# Editing a minibinder against a Blastocystis glutaredoxin domain-containing protein

The target was a glutaredoxin domain-containing protein from Blastocystis, possibly a single domain of it.

Target sequence: MDYCILLTSNLDSRYLNNVNMLKTYFENRGIPYDEIDGAESKNRKLRDILMKVAVDNGGKAEYPSLFIMRSNRNIQFVGNWHRIQMILDNDCISPEDLKKMPEVYTFGRYFRDIL

Starting binder sequence: MKLKKKGGKAKFHLVLLQILEDGEVTEESRELLEDHFTEEERELVLKAVELYKKGEFDEVEDAYEWFKEKKEELNQ

Computed backbone of the complex, before any changes:
Amino acid sequence: MDYCILLTSNLDSRYLNNVNMLKTYFENRGIPYDEIDGAESKNRKLRDILMKVAVDNGGKAEYPSLFIMRSNRNIQFVGNWHRIQMILDNDCISPEDLKKMPEVYTFGRYFRDIL
Amino acid sequence: MKLKKKGGKAKFHLVLLQILEDGEVTEESRELLEDHFTEEERELVLKAVELYKKGEFDEVEDAYEWFKEKKEELNQ
């Protein structure tokens, strides 16, 4: 099953409250996720792998960064914080209105193939 | 619950994918194995990679579930 990978840092407090709210949102919506603390020294190589994916796909090497591990071995970059916030805001749009907006990003659309 | 702690699922998937991309265990992936897995667990990761390459698993998640099952057997 597809799941989110949330790359965070316990040394970067700038988005701490927002990251905690995002985790609560995922838990409330049943969106599976796992977290990697990029400030942990043993996670350095894992962090570098994920940061390269972000940079290669139009993002920045910043915390937090959100990815989806797809079952086809594809790691999809979702965004750094500002894009994550936009997607969260878009999740408030009604399903009826979303039908008229096929290009709008929502977490529901990222996971619509998860039955 | 446990799926949220320490990134165990993500760590397994990322390490497995790194080995698959490299085609073999390199110094980098050996360091990843040593950083994140015990000696017994490392043998299971490598076996999971081998089985995955042979087509024994449809998806990477199946390899992780196999790994968890075998890891639990080690503790018995």

All structures and all effects on binding described here were computed, not measured.

## Trial 1: Lys9→Glu and His36→Tyr

Together, Lys9→Glu and His36→Tyr were predicted to impair binding severely relative to the parent, the best design so far. The variant could not be placed reliably on the target. Binder Lys9 had rested on target Tyr3 and made a backbone hydrogen bond to Asp34, while binder His36 had hydrogen-bonded to the backbone of target Lys42. Placing a negative charge near Asp34 or enlarging the ring near Lys42 could each have been responsible.

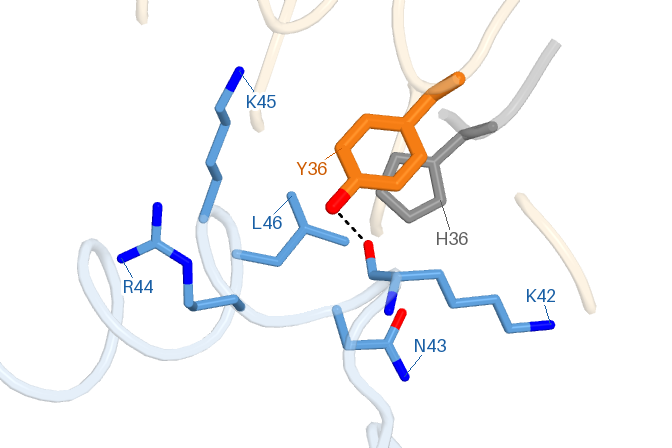
His36→Tyr near target Lys42, Asn43 and Leu46, with the old side chain in gray, the new one in orange and target residues in blue. Only one of the repeated predictions is pictured each time, with dashes for its possible hydrogen bonds; only those that persist from model to model count as bonds in the text.

## Trial 2: Ala10→Tyr

Ala10→Tyr was predicted to impair binding greatly, and no dependable binding pose emerged. In the binder's first helix, Ala10 had nestled against target Ile5, Asp34 and Ile36, with a backbone hydrogen bond to Asp34. So close an approach probably left no room for an aromatic ring.

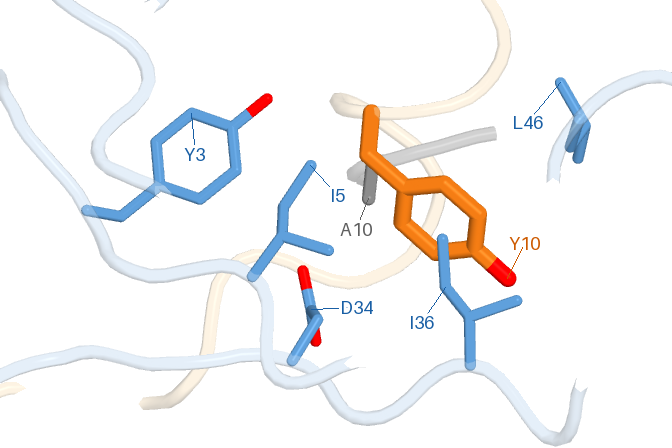
Ala10→Tyr beside target Ile5, Asp34 and Ile36.

## Trial 3: Ala10→Trp

A large predicted impairment of binding also followed Ala10→Trp. The binder's position on the target again became uncertain. Tryptophan offered far more nonpolar surface than alanine, but the site at target Ile5 and Ile36 was apparently limited by space.

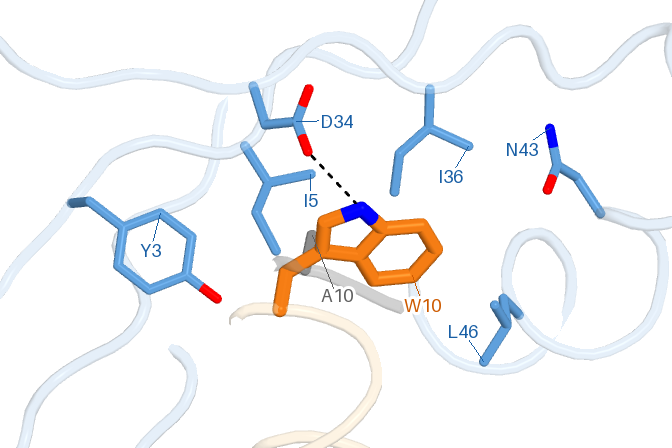
Ala10→Trp with target Ile5, Asp34, Ile36 and Leu46.

## Trial 4: His36→Gly

His36→Gly was predicted to impair binding sharply, leaving no well-defined complex. From the binder's second helix, His36 had touched target Lys42, Asn43 and Leu46 in addition to making its hydrogen bond. Glycine removed the side chain and may also have loosened the helix.

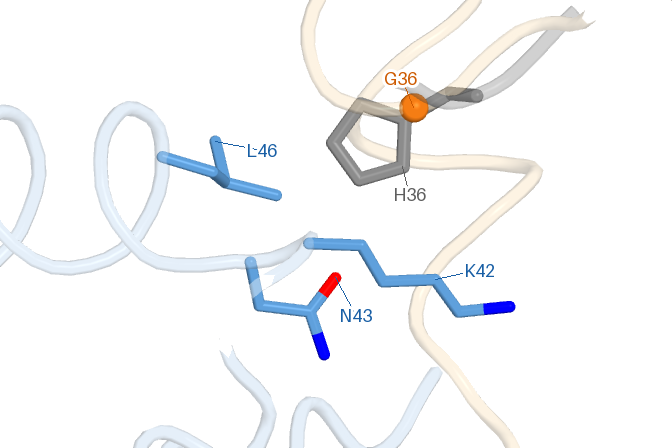
His36→Gly opposite target Lys42, Asn43 and Leu46.

## Trial 5: Leu32→Ala

Predicted binding was essentially unchanged by Leu32→Ala, and the parent was retained. Binder Leu32 had lain against target Lys45 and Leu46, whereas alanine reached only Lys45. Elsewhere, binder Val60 gained a backbone hydrogen bond with target Ser71, and binder Glu61 lost contact with target Met1. The leucine's longer reach appeared dispensable.

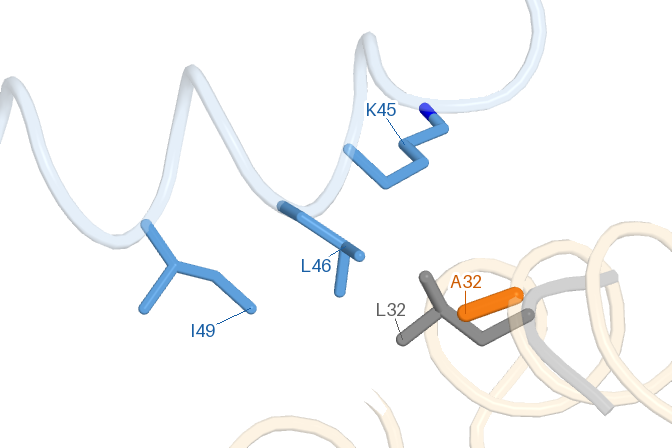
Leu32→Ala near target Lys45, Leu46 and Ile49.

## Trial 6: Ala10→Tyr and Val15→Glu

The pairing of Ala10→Tyr with Val15→Glu was predicted to impair binding heavily. No credible pose was obtained. Binder Val15 had only grazed target Leu46, and the tyrosine alone had produced a similar result in trial 2. Glutamate therefore offered no rescue, but its own effect remained unknown.

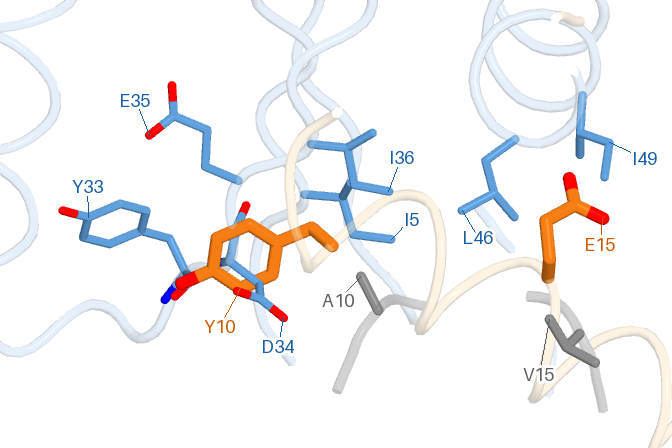
Ala10→Tyr and Val15→Glu, overlaid on the parent's pose, with target Ile5, Asp34, Ile36 and Leu46.

## Trial 7: Leu14→Val

Leu14→Val was predicted to improve binding, and this variant became the parent. In the binder's first helix, leucine had met target Leu46 and Leu50, while valine met Leu46 and Ile49. Binder Val60 also gained contacts with target Met69 and Ser71. A side chain branched close to the backbone may have fitted the nonpolar face of the target helix better, allowing the binder to settle differently.

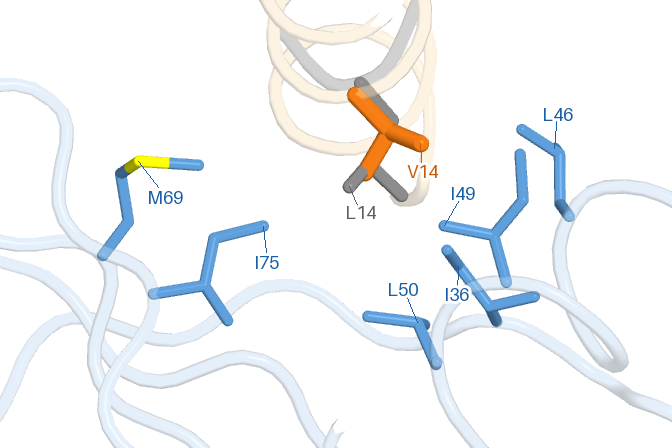
Leu14→Val facing target Leu46, Ile49 and Leu50.

## Trial 8: Glu61→Gln

Glu61→Gln made little difference to predicted binding and was not carried forward. At the start of the binder's fourth helix, glutamine preserved glutamate's hydrogen bond to the backbone of target Met1 and added packing against Met1 and Ser71. Binder Val60, however, lost target Met69. The negative charge seemed unnecessary here.

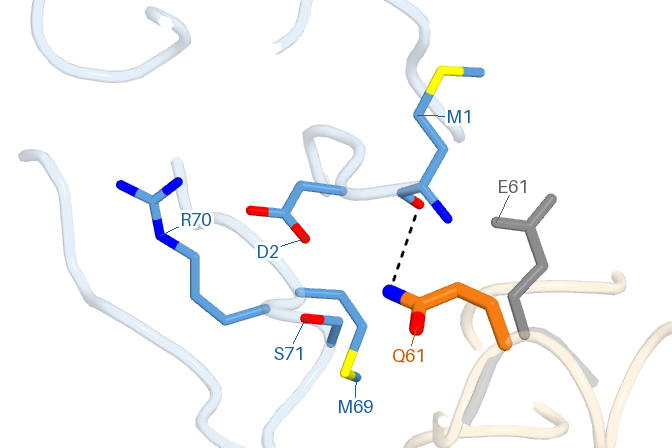
Glu61→Gln near target Met1 and Ser71.

## Trial 9: Lys11→Phe and Val60→Asn

Binding was predicted to be strongly impaired by Lys11→Phe together with Val60→Asn. The complex became too uncertain to assign new contacts. Binder Lys11 had leaned on target Leu46, and binder Val60 on target Met69, Ser71 and Arg73. A rigid ring may have crowded the first site, or a polar amide may have suited Met69 poorly; the two effects could not be separated.

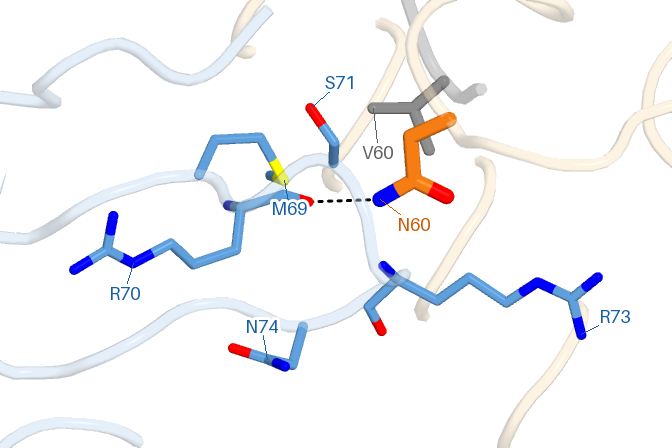
Val60→Asn beside target Met69, Ser71 and Arg73.

## Trial 10: Val60→Leu

With Val60→Leu, predicted binding stayed about level, so the parent was kept. Leucine maintained valine's contact with target Met69 but gave up Ser71 and Arg73, and binder His36 lost target Leu46. Nonpolar contact with Met69 may have been the more important part of this position's role.

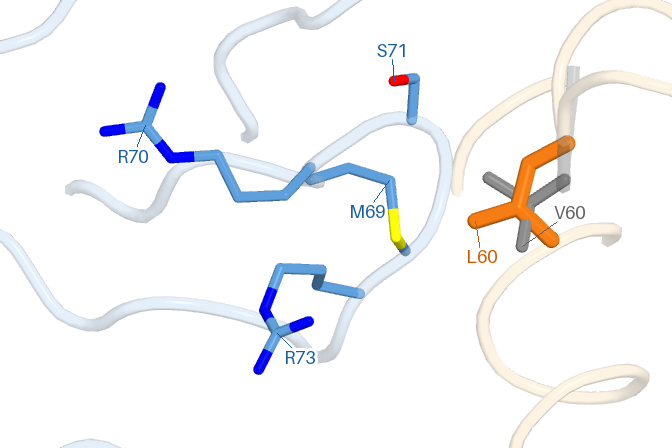
Val60→Leu with target Met69, Ser71 and Arg73.

## Trial 11: Leu17→Ile

Leu17→Ile was predicted to improve binding and was adopted into the parent. This residue of the binder's first helix touched target Met69, Arg73 and Ile75 both before and after, so its partners alone did not explain the gain. Binder Leu20 newly met target Arg73, and binder Val60 formed a backbone hydrogen bond with target Ser71. The altered branching may have seated this part of the binder more closely.

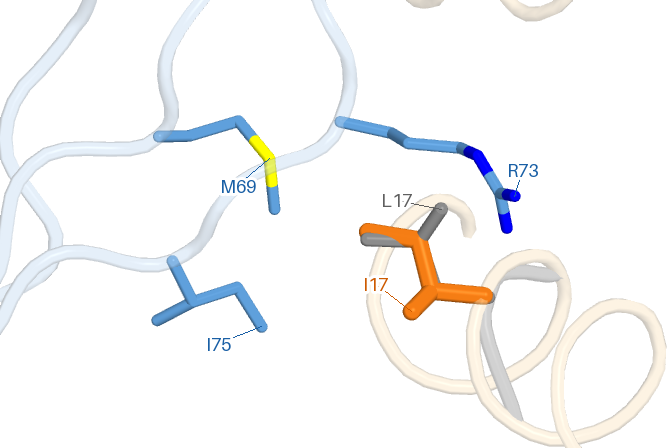
Leu17→Ile against target Met69, Arg73 and Ile75.

## Trial 12: Leu20→Asp and Glu59→Ser

Combining Leu20→Asp with Glu59→Ser was predicted to impair binding markedly, and the binder had no reliable placement. Binder Leu20 had rested against target Arg73. Glu59, in a binder loop, had touched target Ser71 and hydrogen-bonded to the backbone of Met1. Aspartate may have sacrificed nonpolar packing despite complementing the arginine's charge, and serine may have been too short to reach Met1. Neither edit was isolated.

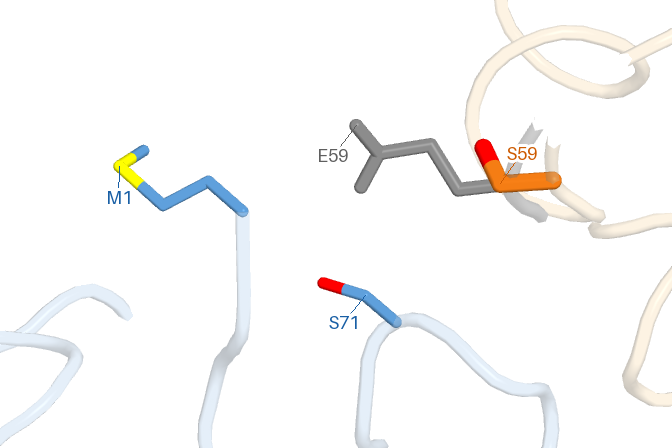
Glu59→Ser, overlaid on the parent's pose, near target Met1 and Ser71.

## Trial 13: Lys11→Leu and His13→Pro

Lys11→Leu with His13→Pro was predicted to impair binding severely. No trustworthy arrangement of the complex remained. Binder Lys11 had contacted target Leu46, while binder His13 had hydrogen-bonded to target Tyr3 and lain against Tyr3 and Met69. Proline was the likelier cause, since it cannot make that bond and tends to disrupt helices, but a contribution from leucine was not excluded.

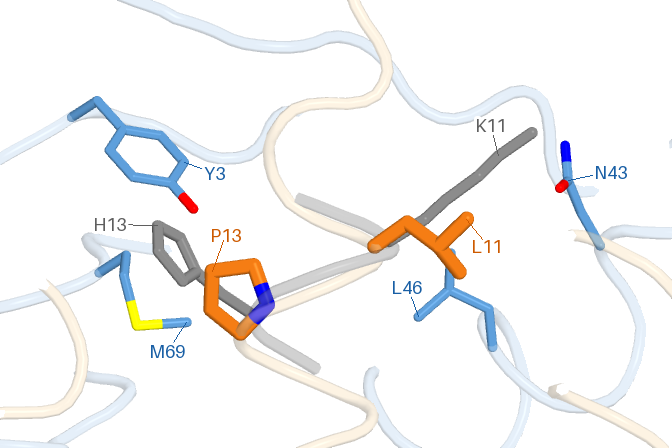
His13→Pro and Lys11→Leu with target Tyr3, Asn43, Leu46 and Met69.

## Trial 14: Leu20→Ala

On its own, Leu20→Ala was predicted to impair binding greatly. Alanine did not sustain leucine's contact with target Arg73 or find another partner. Binder Ile17 lost target Ile75, and backbone hydrogen bonds from binder Gly8 to target Asp34 and binder Val60 to target Ser71 disappeared. A new backbone bond from binder Phe57 to target Arg73 did not compensate. Leucine's bulk probably steadied the interface well beyond its own contact.

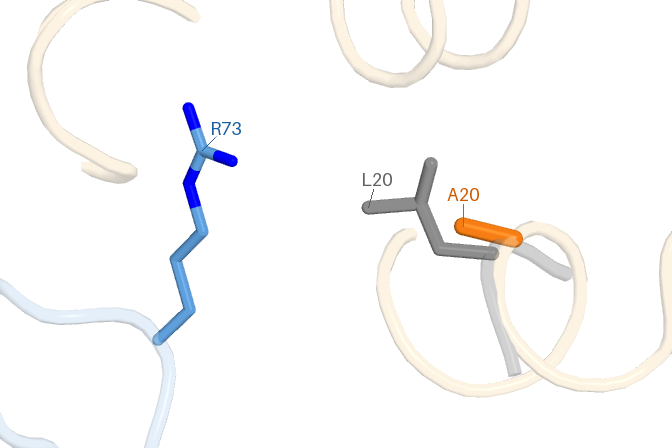
Leu20→Ala opposite target Arg73.

## Trial 15: Val14→Ile and Glu61→Met

Val14→Ile and Glu61→Met were together predicted to improve binding, and both passed into the parent. Binder Ile14 kept valine's contacts with target Leu46 and Ile49 and also reached Leu50, consistent with the same branching plus extra length. Binder Glu61 had by then only brushed target Met1, whereas methionine lay against target Tyr3. Binder Lys9 also gained packing with target Asp34, and binder Ala10 a backbone hydrogen bond to Tyr3. Both edits added nonpolar contact, and neither could be credited alone.

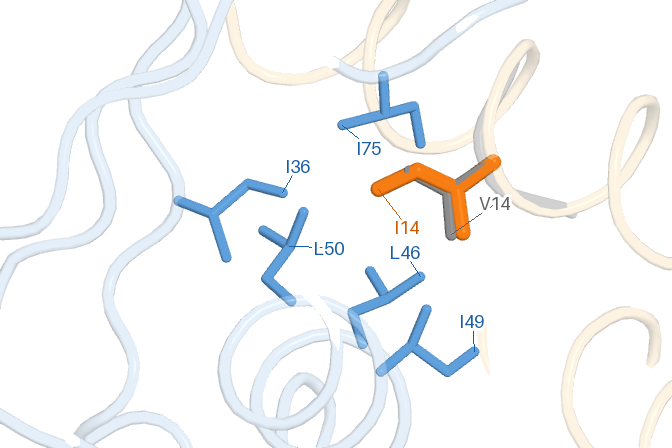
Val14→Ile facing target Leu46, Ile49 and Leu50.

## Trial 16: Ile17→Ala

Ile17→Ala was predicted to impair binding by a wide margin. Alanine retained target Arg73 but lost Met69 and Ile75. Binder Ile14 also lost target Ile49 and Leu50, and binder Ala10 its bond to target Tyr3, although binder Lys6 gained contact with target Glu35. A large nonpolar side chain at position 17 appeared to hold the whole first helix in place.

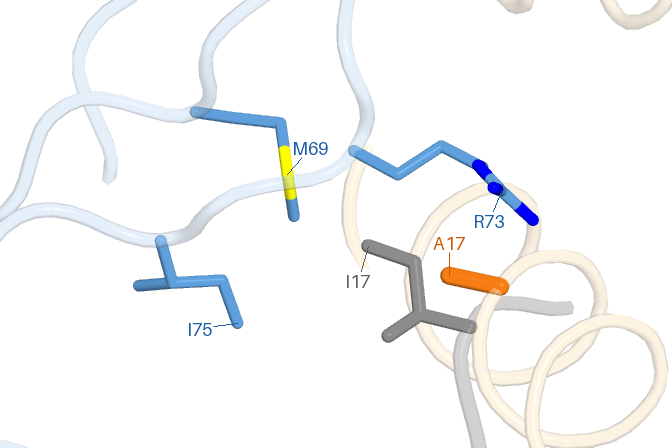
Ile17→Ala near target Met69, Arg73 and Ile75.

## Trial 17: Lys6→Arg

No appreciable change in binding was predicted for Lys6→Arg, and the parent stood. From a binder loop, lysine had only skimmed target Tyr33, Asp34 and Glu35. Arginine formed a salt bridge with Glu35 but also approached the positively charged target Lys23, so attraction and repulsion may have cancelled.

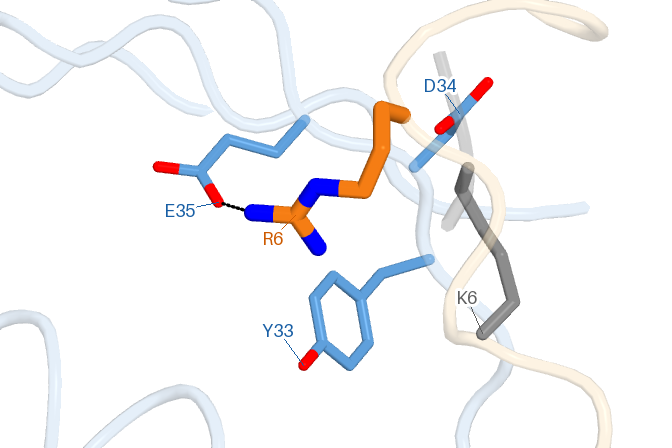
Lys6→Arg beside target Tyr33, Asp34 and Glu35.

## Trial 18: Lys9→His

Lys9→His left predicted binding much as it was and was not adopted. Histidine kept the packing and backbone hydrogen bonds with target Tyr3 and Asp34 but lacked lysine's salt bridge to Asp34. Binder Lys11 also lost target Leu46. The salt bridge appeared to matter little while the other contacts at position 9 persisted.

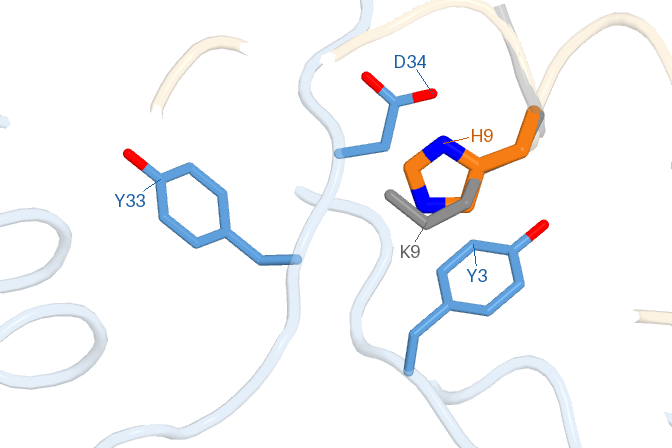
Lys9→His with target Tyr3 and Asp34.

## The final design

The best design overall came from trial 15 and differed from the start by Leu14→Ile, Leu17→Ile and Glu61→Met. It was predicted to bind far better than the starting binder, with a confidently modelled interface.

Final binder sequence: MKLKKKGGKAKFHIVLIQILEDGEVTEESRELLEDHFTEEERELVLKAVELYKKGEFDEVMDAYEWFKEKKEELNQ

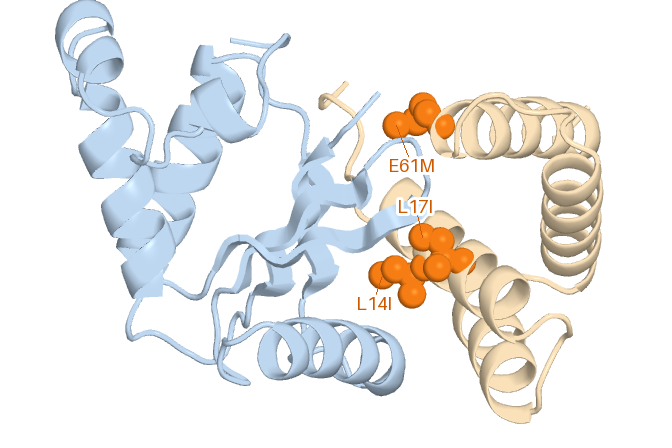
The final complex, with the target in pale blue, the binder in pale orange and side chains that differ from the start as orange spheres.

## What the predictions favored

The predictions favored a closely fitted, largely nonpolar face on the binder's first helix. Position 10 suited a small side chain, alanine, against target Ile5, Asp34 and Ile36. Position 14 favored a beta-branched residue, valine or isoleucine, against the target helix bearing Leu46, Ile49 and Leu50. Position 17 did best with isoleucine against target Met69, Arg73 and Ile75, and position 20 needed leucine's bulk against Arg73.

Around this core, the predictions supported keeping binder His36 at target Lys42. Binder His13 hydrogen-bonded to target Tyr3, although it was never changed alone. Binder position 60 accepted valine or leucine beside target Met69, and Met61 reached target Tyr3, with a benefit not separated from that of Ile14. Shortening binder Leu32 or adjusting charged contacts with Arg6, His9 or Gln61 made little predicted difference.

The clearest changes to avoid in the binder were aromatic rings at position 10, alanine at 17 or 20, and glycine at 36. Proline within the first helix and polar replacements at 20 or 60 were also suspect, but were tried only alongside other edits.